The starting design was a 67-residue minibinder modelled against a RES domain-containing protein from an Acidobacteriota bacterium. All structures and changes in binding described here came from computation, not experiment.

Target sequence: MALPPDLPRSPLSTVVFRVVREGLDPLAKTASLKAGGRFNPPNEFGALYTSLEATSAAKEVARGLRQRGVDPDQFPEGAWWVYELGVKLEAVLDLTDADVLQKSGIAEGSLTGSDVNATRQLAAEARERGYEALLVPSAAAPRSKNLVLFLDKMSARPNVLSSRTVTLSGRAT

Starting design: MKISKETDKELKKQAKKYLKEYKKNPKKFSSYAKIRSGDAQAYYNAKTGVLIVALDDGEVLYSKKVD

Computed backbone of the complex, before any changes:
């Protein structure tokens, strides 16, 4: 499915959050490249998944672990780290905006649903058109948003501002 | 992505060894152990017997009870 050519390109300068296991580079996209994600196909390009809130980022990881049958509470302290990232983006496709969704022909629920074929195709097309990121709703934190970064399309690399350990329990986030 | 049967066996072997040491002297040892075999890193909770296996690229593969 091809995106219409008149979709907006919104600038965004903000702070985002990414939770990764200890010892891992918060800017690495190796796992998403290999396994794919909701907004990137496997083995084609990697994407960096971030959230606009630290608690949302932890909830996204916890949700993924539970879907694999792994109890997030069984990790020791220090196993998970949240990184605060500064981003400066010139061309964001804002898929949380109702007018953008309507113009794109994307059903609102499909961005958080289990069928990722459409969202992967949409993301691949947006990346090819030079969008640096997608702003999307969060499945794990429904009133929050995620920012999916196409690092290879960004004019400026994310800046790591801080890091700290985090628990993945729903109460400690 | 999977790990080999050999890696899985080695991780379980290390977890059981740690459990024995923990039971002998729980005040001297943490209830949590980090163990490794090849590209796999695992977290073992000796109090619950839960072993969580992950890869160096960040992917968490599975968990199981080891006692």
């Amino acid at each position: 499915m091809a995106l219409p050519p008149d979709l907006p390109r919104s600038p965004l300068s903000t702070v985002v959050f990414r939770v990764v296991r200890e010892g891992l580079d918060p800017l690495a996209k190796t796992a998403s490249l290999k396994a794919g994600g909701r907004f990137n196909p496997p083995n084609e390009f990697g994407a960096l998944y971030t959230s606009l809130e630290a608690t949302s980022a932890a909830k996204e990881v916890a949700r993924g672990l539970r879907q694999r049958g792994v109890d997030p509470d069984q990790f020791p302290e220090g196993a998970w780290w949240v990184y605060e990232l500064g981003v400066k983006l010139e061309a964001v496709l804002d898929l949380t905006d109702a007018d953008v969704l309507q113009k794109s022909g994307i059903a609102e629920g499909s961005l958080t649903g289990s069928d990722v074929n459409a969202t992967r195709q949409l993301a691949a097309e947006a990346r090819e058109r030079g969008y640096e990121a997608l702003l999307v709703p969060s499945a794990a934190a429904p009133r929050s948003k995620n920012l999916v970064l196409f690092l290879d399309k960004m004019s400026a690399r994310p800046n790591v501002l801080s890091s700290r350990t985090v628990t993945l329990s729903g109460r400690a986030t | 992505m999977k790990i080999s049967k050999e890696t899985d066996k080695e991780l379980k072997k290390q977890a059981k060894k740690y459990l024995k040491e923990y039971k002998k002297n729980p005040k001297k040892f943490s209830s949590y152990a980090k163990i490794r075999s090849g590209d796999a890193q695992a977290y073992y909770n000796a109090k619950t017997g839960v072993l969580i296996v992950a890869l160096d690229d960040g992917e968490v593969l599975y968990s199981k009870k080891v006692d």

The binder met the target mainly through four strands and their loops. Its Tyr43 hydrogen-bonded to target Arg21 and Glu22 and lay against Phe75 and Pro76, while its Asn45 and Thr48 hydrogen-bonded to Gln74. Binder Ile52 rested on target Val70, Gln74 and Phe75, and binder Val60 on Leu65, Val70 and Trp80. Salt bridges joined binder Lys34 to target Glu22 and binder Asp57 to target Lys34.

Each variant carried mutations in the binder and was compared with the incumbent, the best design up to that point.

## Variant 1: Glu59Tyr

Glu59Tyr was predicted to be tolerated, leaving the incumbent in place. In this loop, glutamate had only grazed target Arg68, whereas the larger ring lay against both Arg68 and Ala35. Binder Tyr43 lost its hydrogen bond to target Arg21, however, so gains and losses may have cancelled.

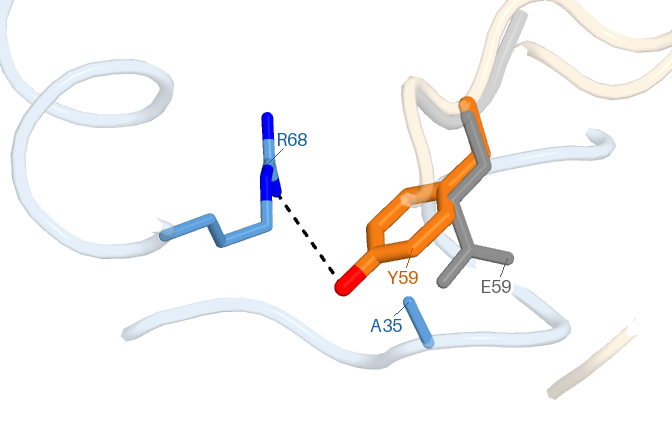
Glu59Tyr beside target Ala35 and Arg68, with the old side chain gray, the new one orange and target residues blue. Each close-up shows one of several predicted models, with close polar atoms joined by dashes; only those that persist from model to model count as bonds in the text.

## Variant 2: Lys34Tyr, Tyr43Trp, Ala54Phe

Together, Lys34Tyr, Tyr43Trp and Ala54Phe were predicted to destabilize the complex severely. No reliable binding arrangement emerged. The mutations removed the charge that paired with target Glu22, replaced the tyrosine that hydrogen-bonded to Arg21 and Glu22, and added bulk beside Arg21. Any of these strand changes could have been responsible.

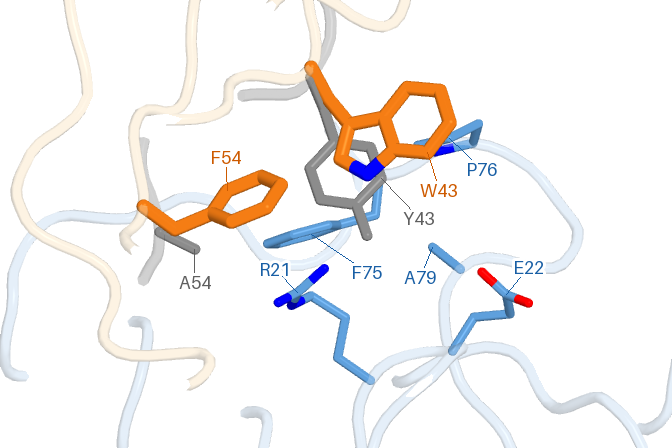
Tyr43Trp and Ala54Phe with target Arg21, Glu22, Phe75, Pro76 and Ala79.

## Variant 3: Glu59Gln, Ser63Ile

With Glu59Gln and Ser63Ile, the modelled interaction got much weaker. Gln59 made no lasting contact, and position 63, on the fourth strand, exchanged target Val70 for Gln74. Binder Gln41 and Asn45 lost their hydrogen bonds to target Arg21 and Gln74. The bulkier isoleucine may have shifted the sheet, but it was not tested alone.

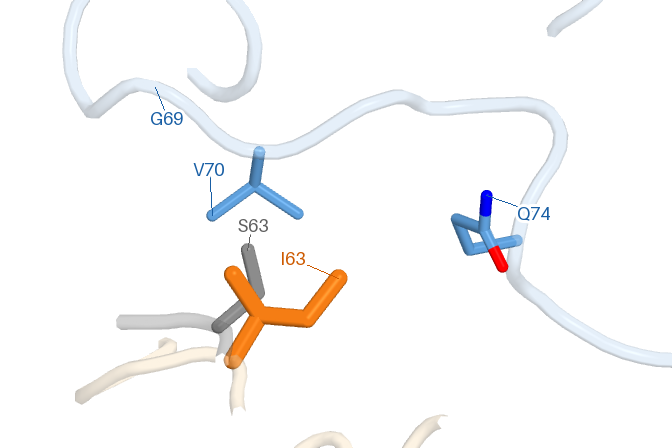
Ser63Ile near target Gly69, Val70 and Gln74.

## Variant 4: Ile52Asp, Leu55Phe, Leu61Val

The combination of Ile52Asp, Leu55Phe and Leu61Val was predicted to be highly damaging, and the binder could not be placed with confidence. Both leucines had made backbone hydrogen bonds, to target Arg21 and Arg68 respectively. Aspartate put a charge where isoleucine had covered the nonpolar Val70 and Phe75, a plausible though unisolated cause.

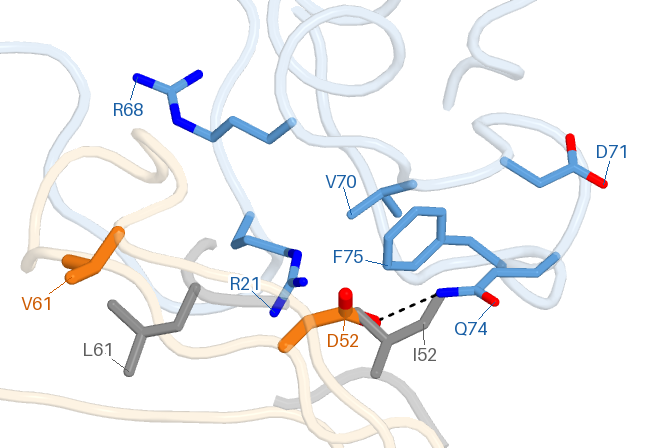
Ile52Asp and Leu61Val with target Arg21, Arg68, Val70, Gln74 and Phe75.

## Variant 5: Leu55Ile, Asp57Glu

Leu55Ile with Asp57Glu left predicted binding essentially unchanged, and the incumbent stayed. Ile55 kept the hydrogen bond to target Arg21, which used the binder's backbone. The longer Glu57 gave up the salt bridge to target Lys34 and merely brushed Leu24, Thr30 and Ala31, suggesting that this bridge was dispensable.

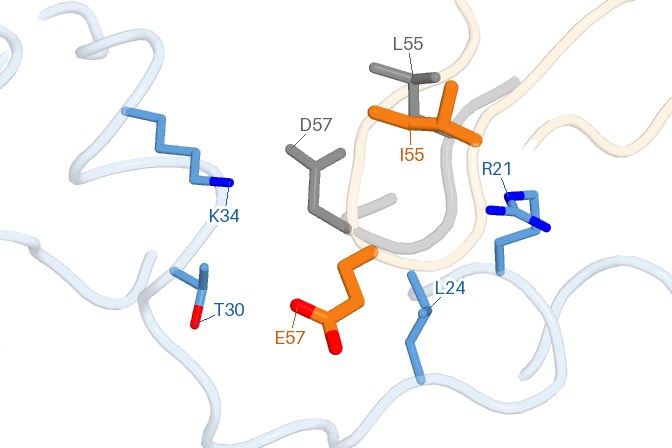
Asp57Glu and Leu55Ile with target Arg21, Leu24, Thr30 and Lys34.

## Variant 6: Glu59Gly

Glu59Gly was predicted to strengthen binding, and this variant became the incumbent. A marginal contact with target Arg68 gave way to an equally marginal one with Arg21, which explained little. Glycine permits unusual backbone angles and may have let the loop settle more comfortably.

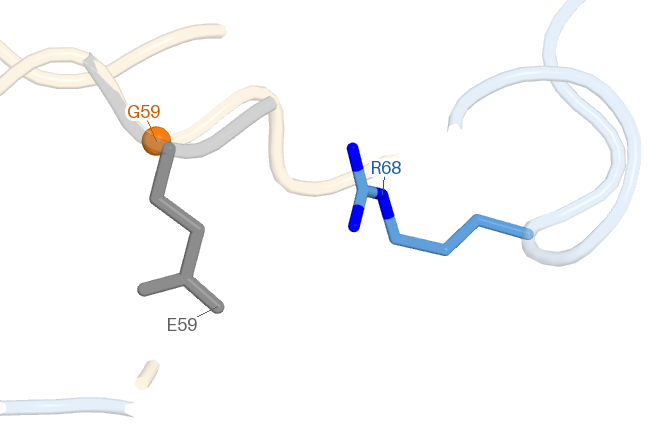
Glu59Gly near target Arg68.

## Variant 7: Gln41Glu, Thr48Ser

Gln41Glu and Thr48Ser were predicted to be neutral as a pair and were not adopted. In the incumbent, Gln41 on the second strand only skimmed target Arg21 and Glu22. Glutamate formed a salt bridge with the former but sat near the like charge of the latter. Ser48 kept the hydrogen bond to target Gln74 while losing threonine's packing there.

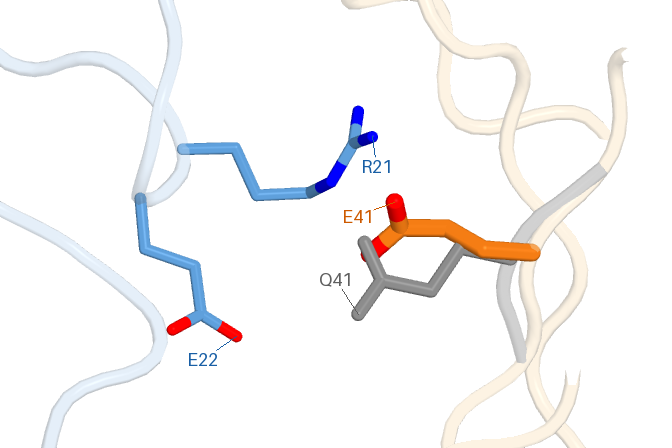
Gln41Glu beside target Arg21 and Glu22.

## Variant 8: Ile3Val, Tyr32His, Gln41Glu

The modelled interaction got stronger with Ile3Val, Tyr32His and Gln41Glu, and all three were carried forward. Position 3 had no persistent target contact before or after. On the first strand, the smaller His32 stayed against target Pro76 but left Phe75. Glu41 again paired with Arg21, this time without coming close to Glu22. That cleaner pairing may have helped, though no mutation could take sole credit.

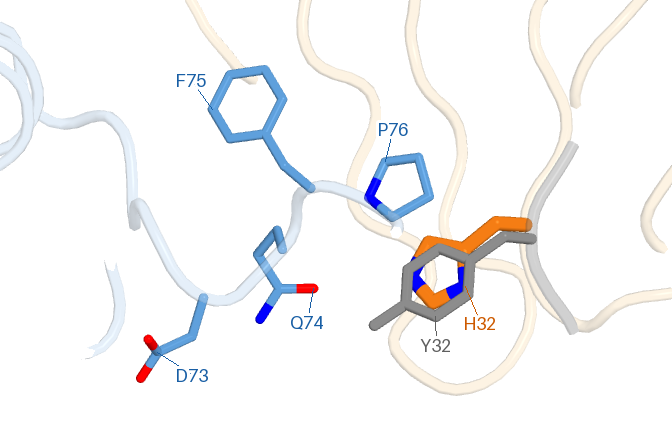
Tyr32His with target Asp73, Gln74, Phe75 and Pro76.

## Variant 9: Gly59Arg, Lys64Ile

Gly59Arg plus Lys64Ile was predicted to stabilize the complex, giving a new incumbent. Arg59 reached a target helix and lay along Ala31 and Lys34, despite sharing the lysine's positive charge. Binder Val60 gained contact with target Phe75, while binder Ala54 eased away from Arg21. Position 64 stayed off the interface. The added packing perhaps outweighed the repulsion, although an indirect effect of Ile64 remained possible.

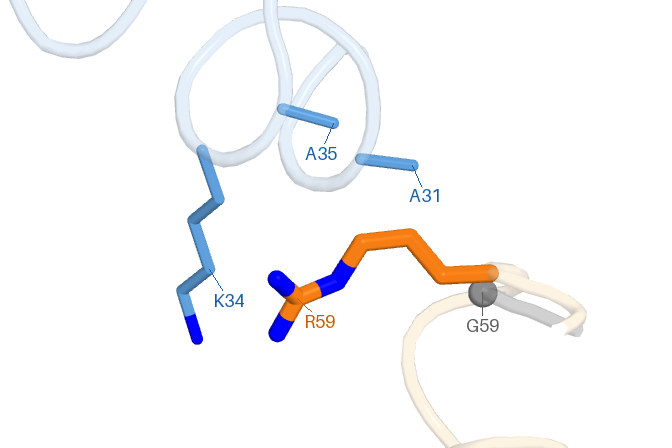
Gly59Arg with target Ala31, Lys34 and Ala35.

## Variant 10: Thr48Ser

On its own, Thr48Ser was predicted to be tolerated, and the incumbent stood. Serine again preserved the loop's hydrogen bond to target Gln74 without the packing. The hydroxyl group appeared to be enough here, with threonine's methyl adding little.

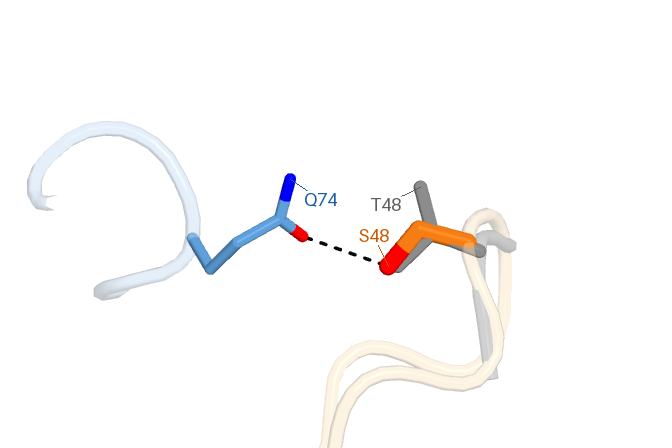
Thr48Ser beside target Gln74.

## Variant 11: Val60Ala

Val60Ala was predicted to weaken binding. Valine had nestled among target Leu65, Val70, Phe75 and Trp80 and made a backbone hydrogen bond to Arg68, whereas alanine only brushed Arg68. Binder Leu61 moved onto Leu65 and Trp80, but binder Leu55 and Gly58 lost their backbone hydrogen bonds to Arg21. Underfilling the hydrophobic patch apparently rearranged the loop.

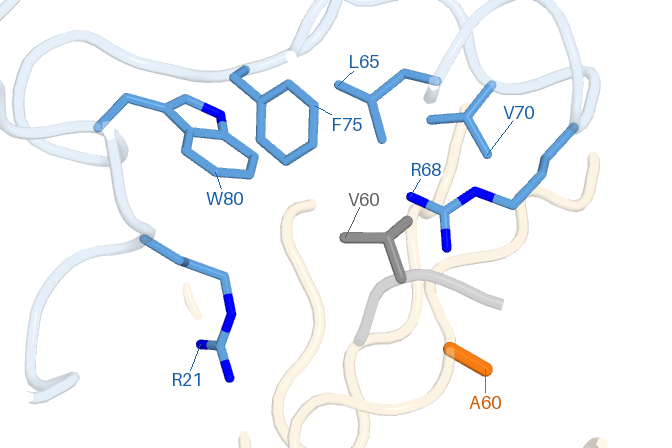
Val60Ala with target Arg21, Leu65, Arg68, Val70, Phe75 and Trp80.

## Variant 12: Gly58Ala, Arg59Ile, Val60Ile

Gly58Ala, Arg59Ile and Val60Ile made the modelled interaction far weaker. Ala58 lost the backbone hydrogen bond to target Arg21, while Ile59 still lay against target Ala31 and Lys34. Ile60 kept Leu65 and Val70 but lost Phe75, Trp80 and the bond to Arg68. The loop may have been unable to accommodate the extra bulk at 58 or 60.

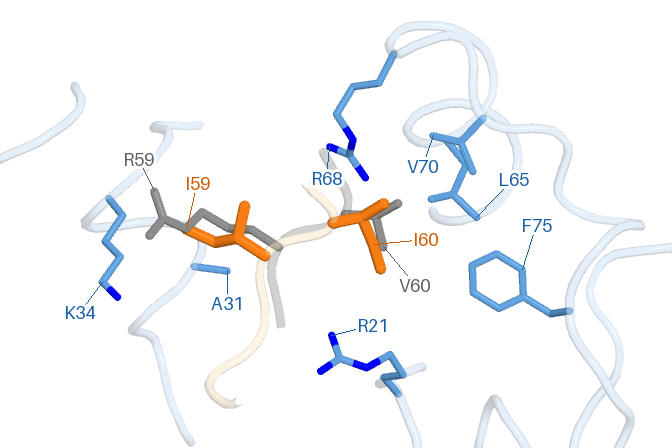
Val60Ile and Arg59Ile with target Ala31, Lys34, Leu65, Arg68, Val70 and Phe75.

## Variant 13: Ile52Glu, Val60Ile

Pairing Ile52Glu with Val60Ile was predicted to destabilize the complex greatly, leaving no dependable model of binding. Both original residues had contacted target Val70 and Phe75. A carboxylate would be costly to bury there, but Ile60 had also appeared in the previous variant, so either mutation could have contributed.

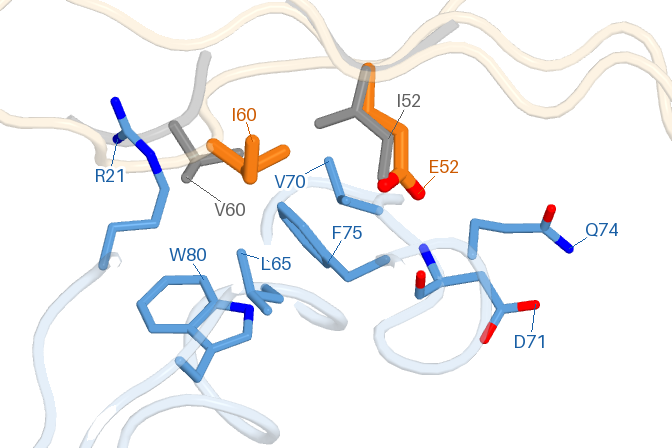
Val60Ile and Ile52Glu laid onto the earlier design's pose, with target Leu65, Val70, Gln74, Phe75 and Trp80.

## Variant 14: Gly58Ser

Gly58Ser was predicted to be damaging. Serine retained the backbone hydrogen bond to target Arg21, yet binder Val60 lost contact with Phe75, and binder Glu41 came near the like-charged Glu22. Even a small side chain may have strained this loop and nudged the binder out of position.

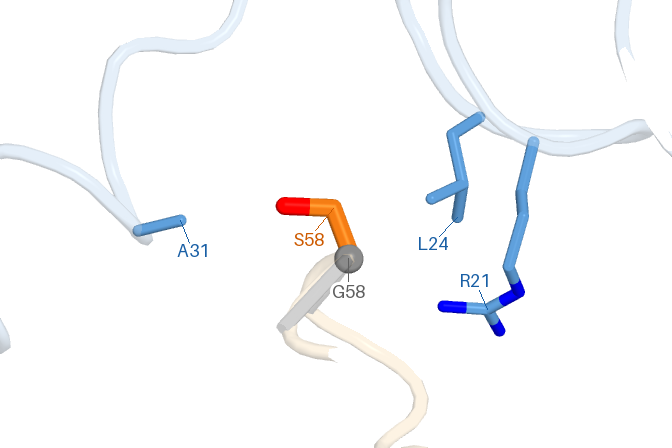
Gly58Ser with target Arg21, Leu24 and Ala31.

## Variant 15: Leu61Asn

After Leu61Asn, the modelled interaction got weaker. Leucine, on the fourth strand, had only grazed target Arg68 in the incumbent, and asparagine made no consistent contact. Binder Gly58 lost its bond to Arg21 and binder Val60 its contact with Phe75, suggesting that leucine helped hold the neighbouring loop in shape.

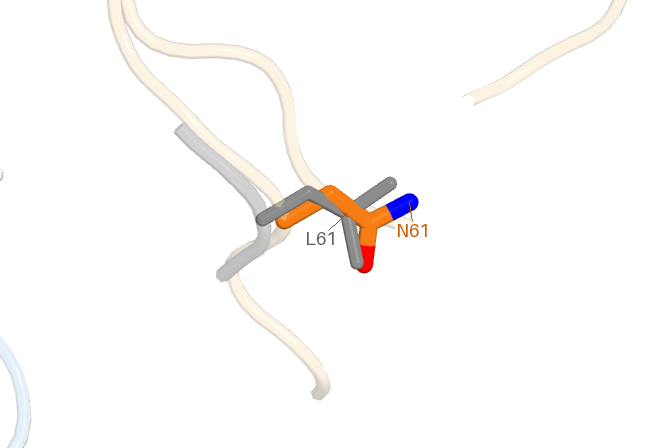
Leu61Asn, with no target residue close enough to be drawn.

## Variant 16: Ala54Tyr

Ala54Tyr was predicted to weaken binding. From the third strand, tyrosine pressed against target Arg21, which alanine had hardly reached. That arginine lost its salt bridge with binder Glu41 and its hydrogen bonds with binder Tyr43 and Gly58. The ring seemed to gain contact by displacing more valuable polar interactions.

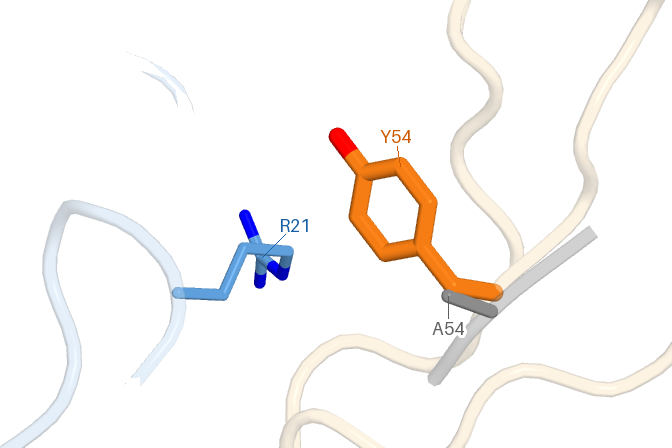
Ala54Tyr beside target Arg21.

## Variant 17: Ile52Phe

Ile52Phe was predicted to be severely damaging, and no trustworthy arrangement of the complex was found. Isoleucine had fitted against target Val70, Gln74 and Phe75. Since phenylalanine is also hydrophobic, this single mutation suggested that size and shape mattered here as well.

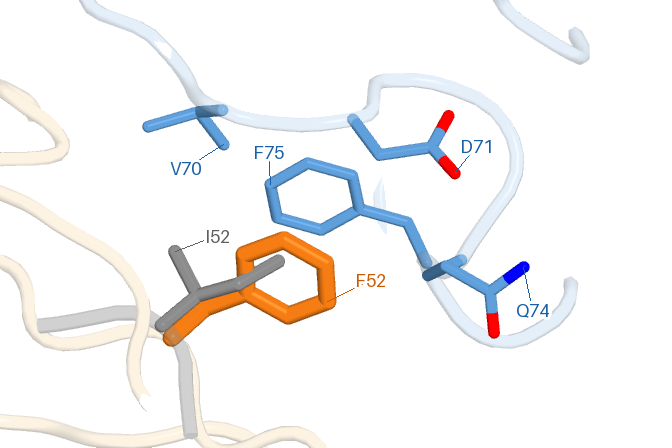
Ile52Phe with target Val70, Asp71, Gln74 and Phe75.

## Variant 18: Arg36Lys

Arg36Lys made no appreciable difference to the modelled interaction and was not kept. Neither residue at this first-strand position engaged the target steadily, and the positive charge was conserved.

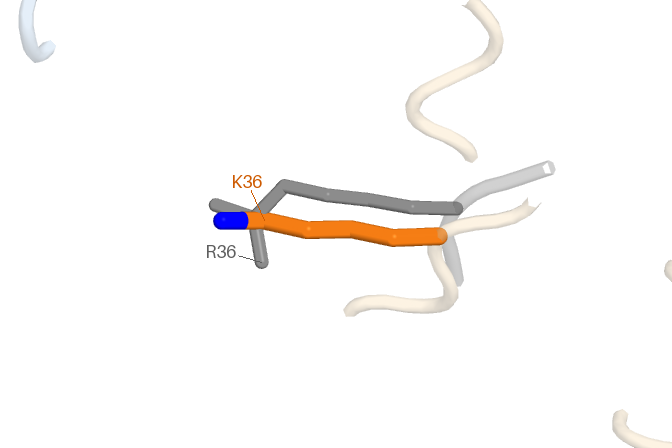
Arg36Lys, with no target residue near enough to be shown.

## The final design

The best design overall was variant 9, which differed from the start by Ile3Val, Tyr32His, Gln41Glu, Glu59Arg (by way of glycine) and Lys64Ile. Its interface was modelled with confidence, and it was predicted to bind much more strongly than the starting design.

Final design: MKVSKETDKELKKQAKKYLKEYKKNPKKFSSHAKIRSGDAEAYYNAKTGVLIVALDDGRVLYSIKVD

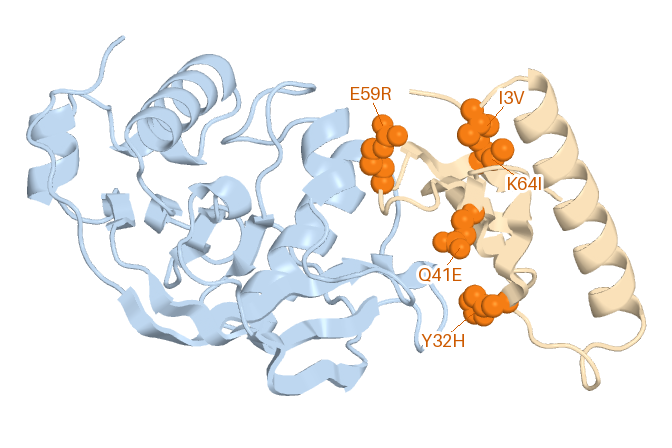
The whole final complex, with the target pale blue, the binder pale orange and side chains that differ from the start as orange spheres.

## What the target wanted from a binder

The predictions favored closely fitting aliphatic side chains on the target's hydrophobic surface: binder Ile52 against Val70 and Phe75, and binder Val60 among Leu65, Val70, Phe75 and Trp80. Phenylalanine at 52 and alanine at 60 were each unfavorable alone. Acidic residues at 52 and isoleucine at 60 fared badly too, though only in combinations.

Around target Arg21 and Glu22, the favored design supplied a polar network from binder Lys34, Glu41 and Tyr43 and the backbone of residues 55 and 58. Target Gln74 took hydrogen bonds from binder Asn45 and from a hydroxyl at 48, either threonine or serine. Positions 57 and 59 were more permissive, with Arg59 reaching the target helix in the best design.

The predictions also favored keeping position 54 small, 58 as glycine and 61 as leucine. Changes to avoid were those that crowded target Arg21 or disturbed the loop presenting binder Val60, even when they added contact locally.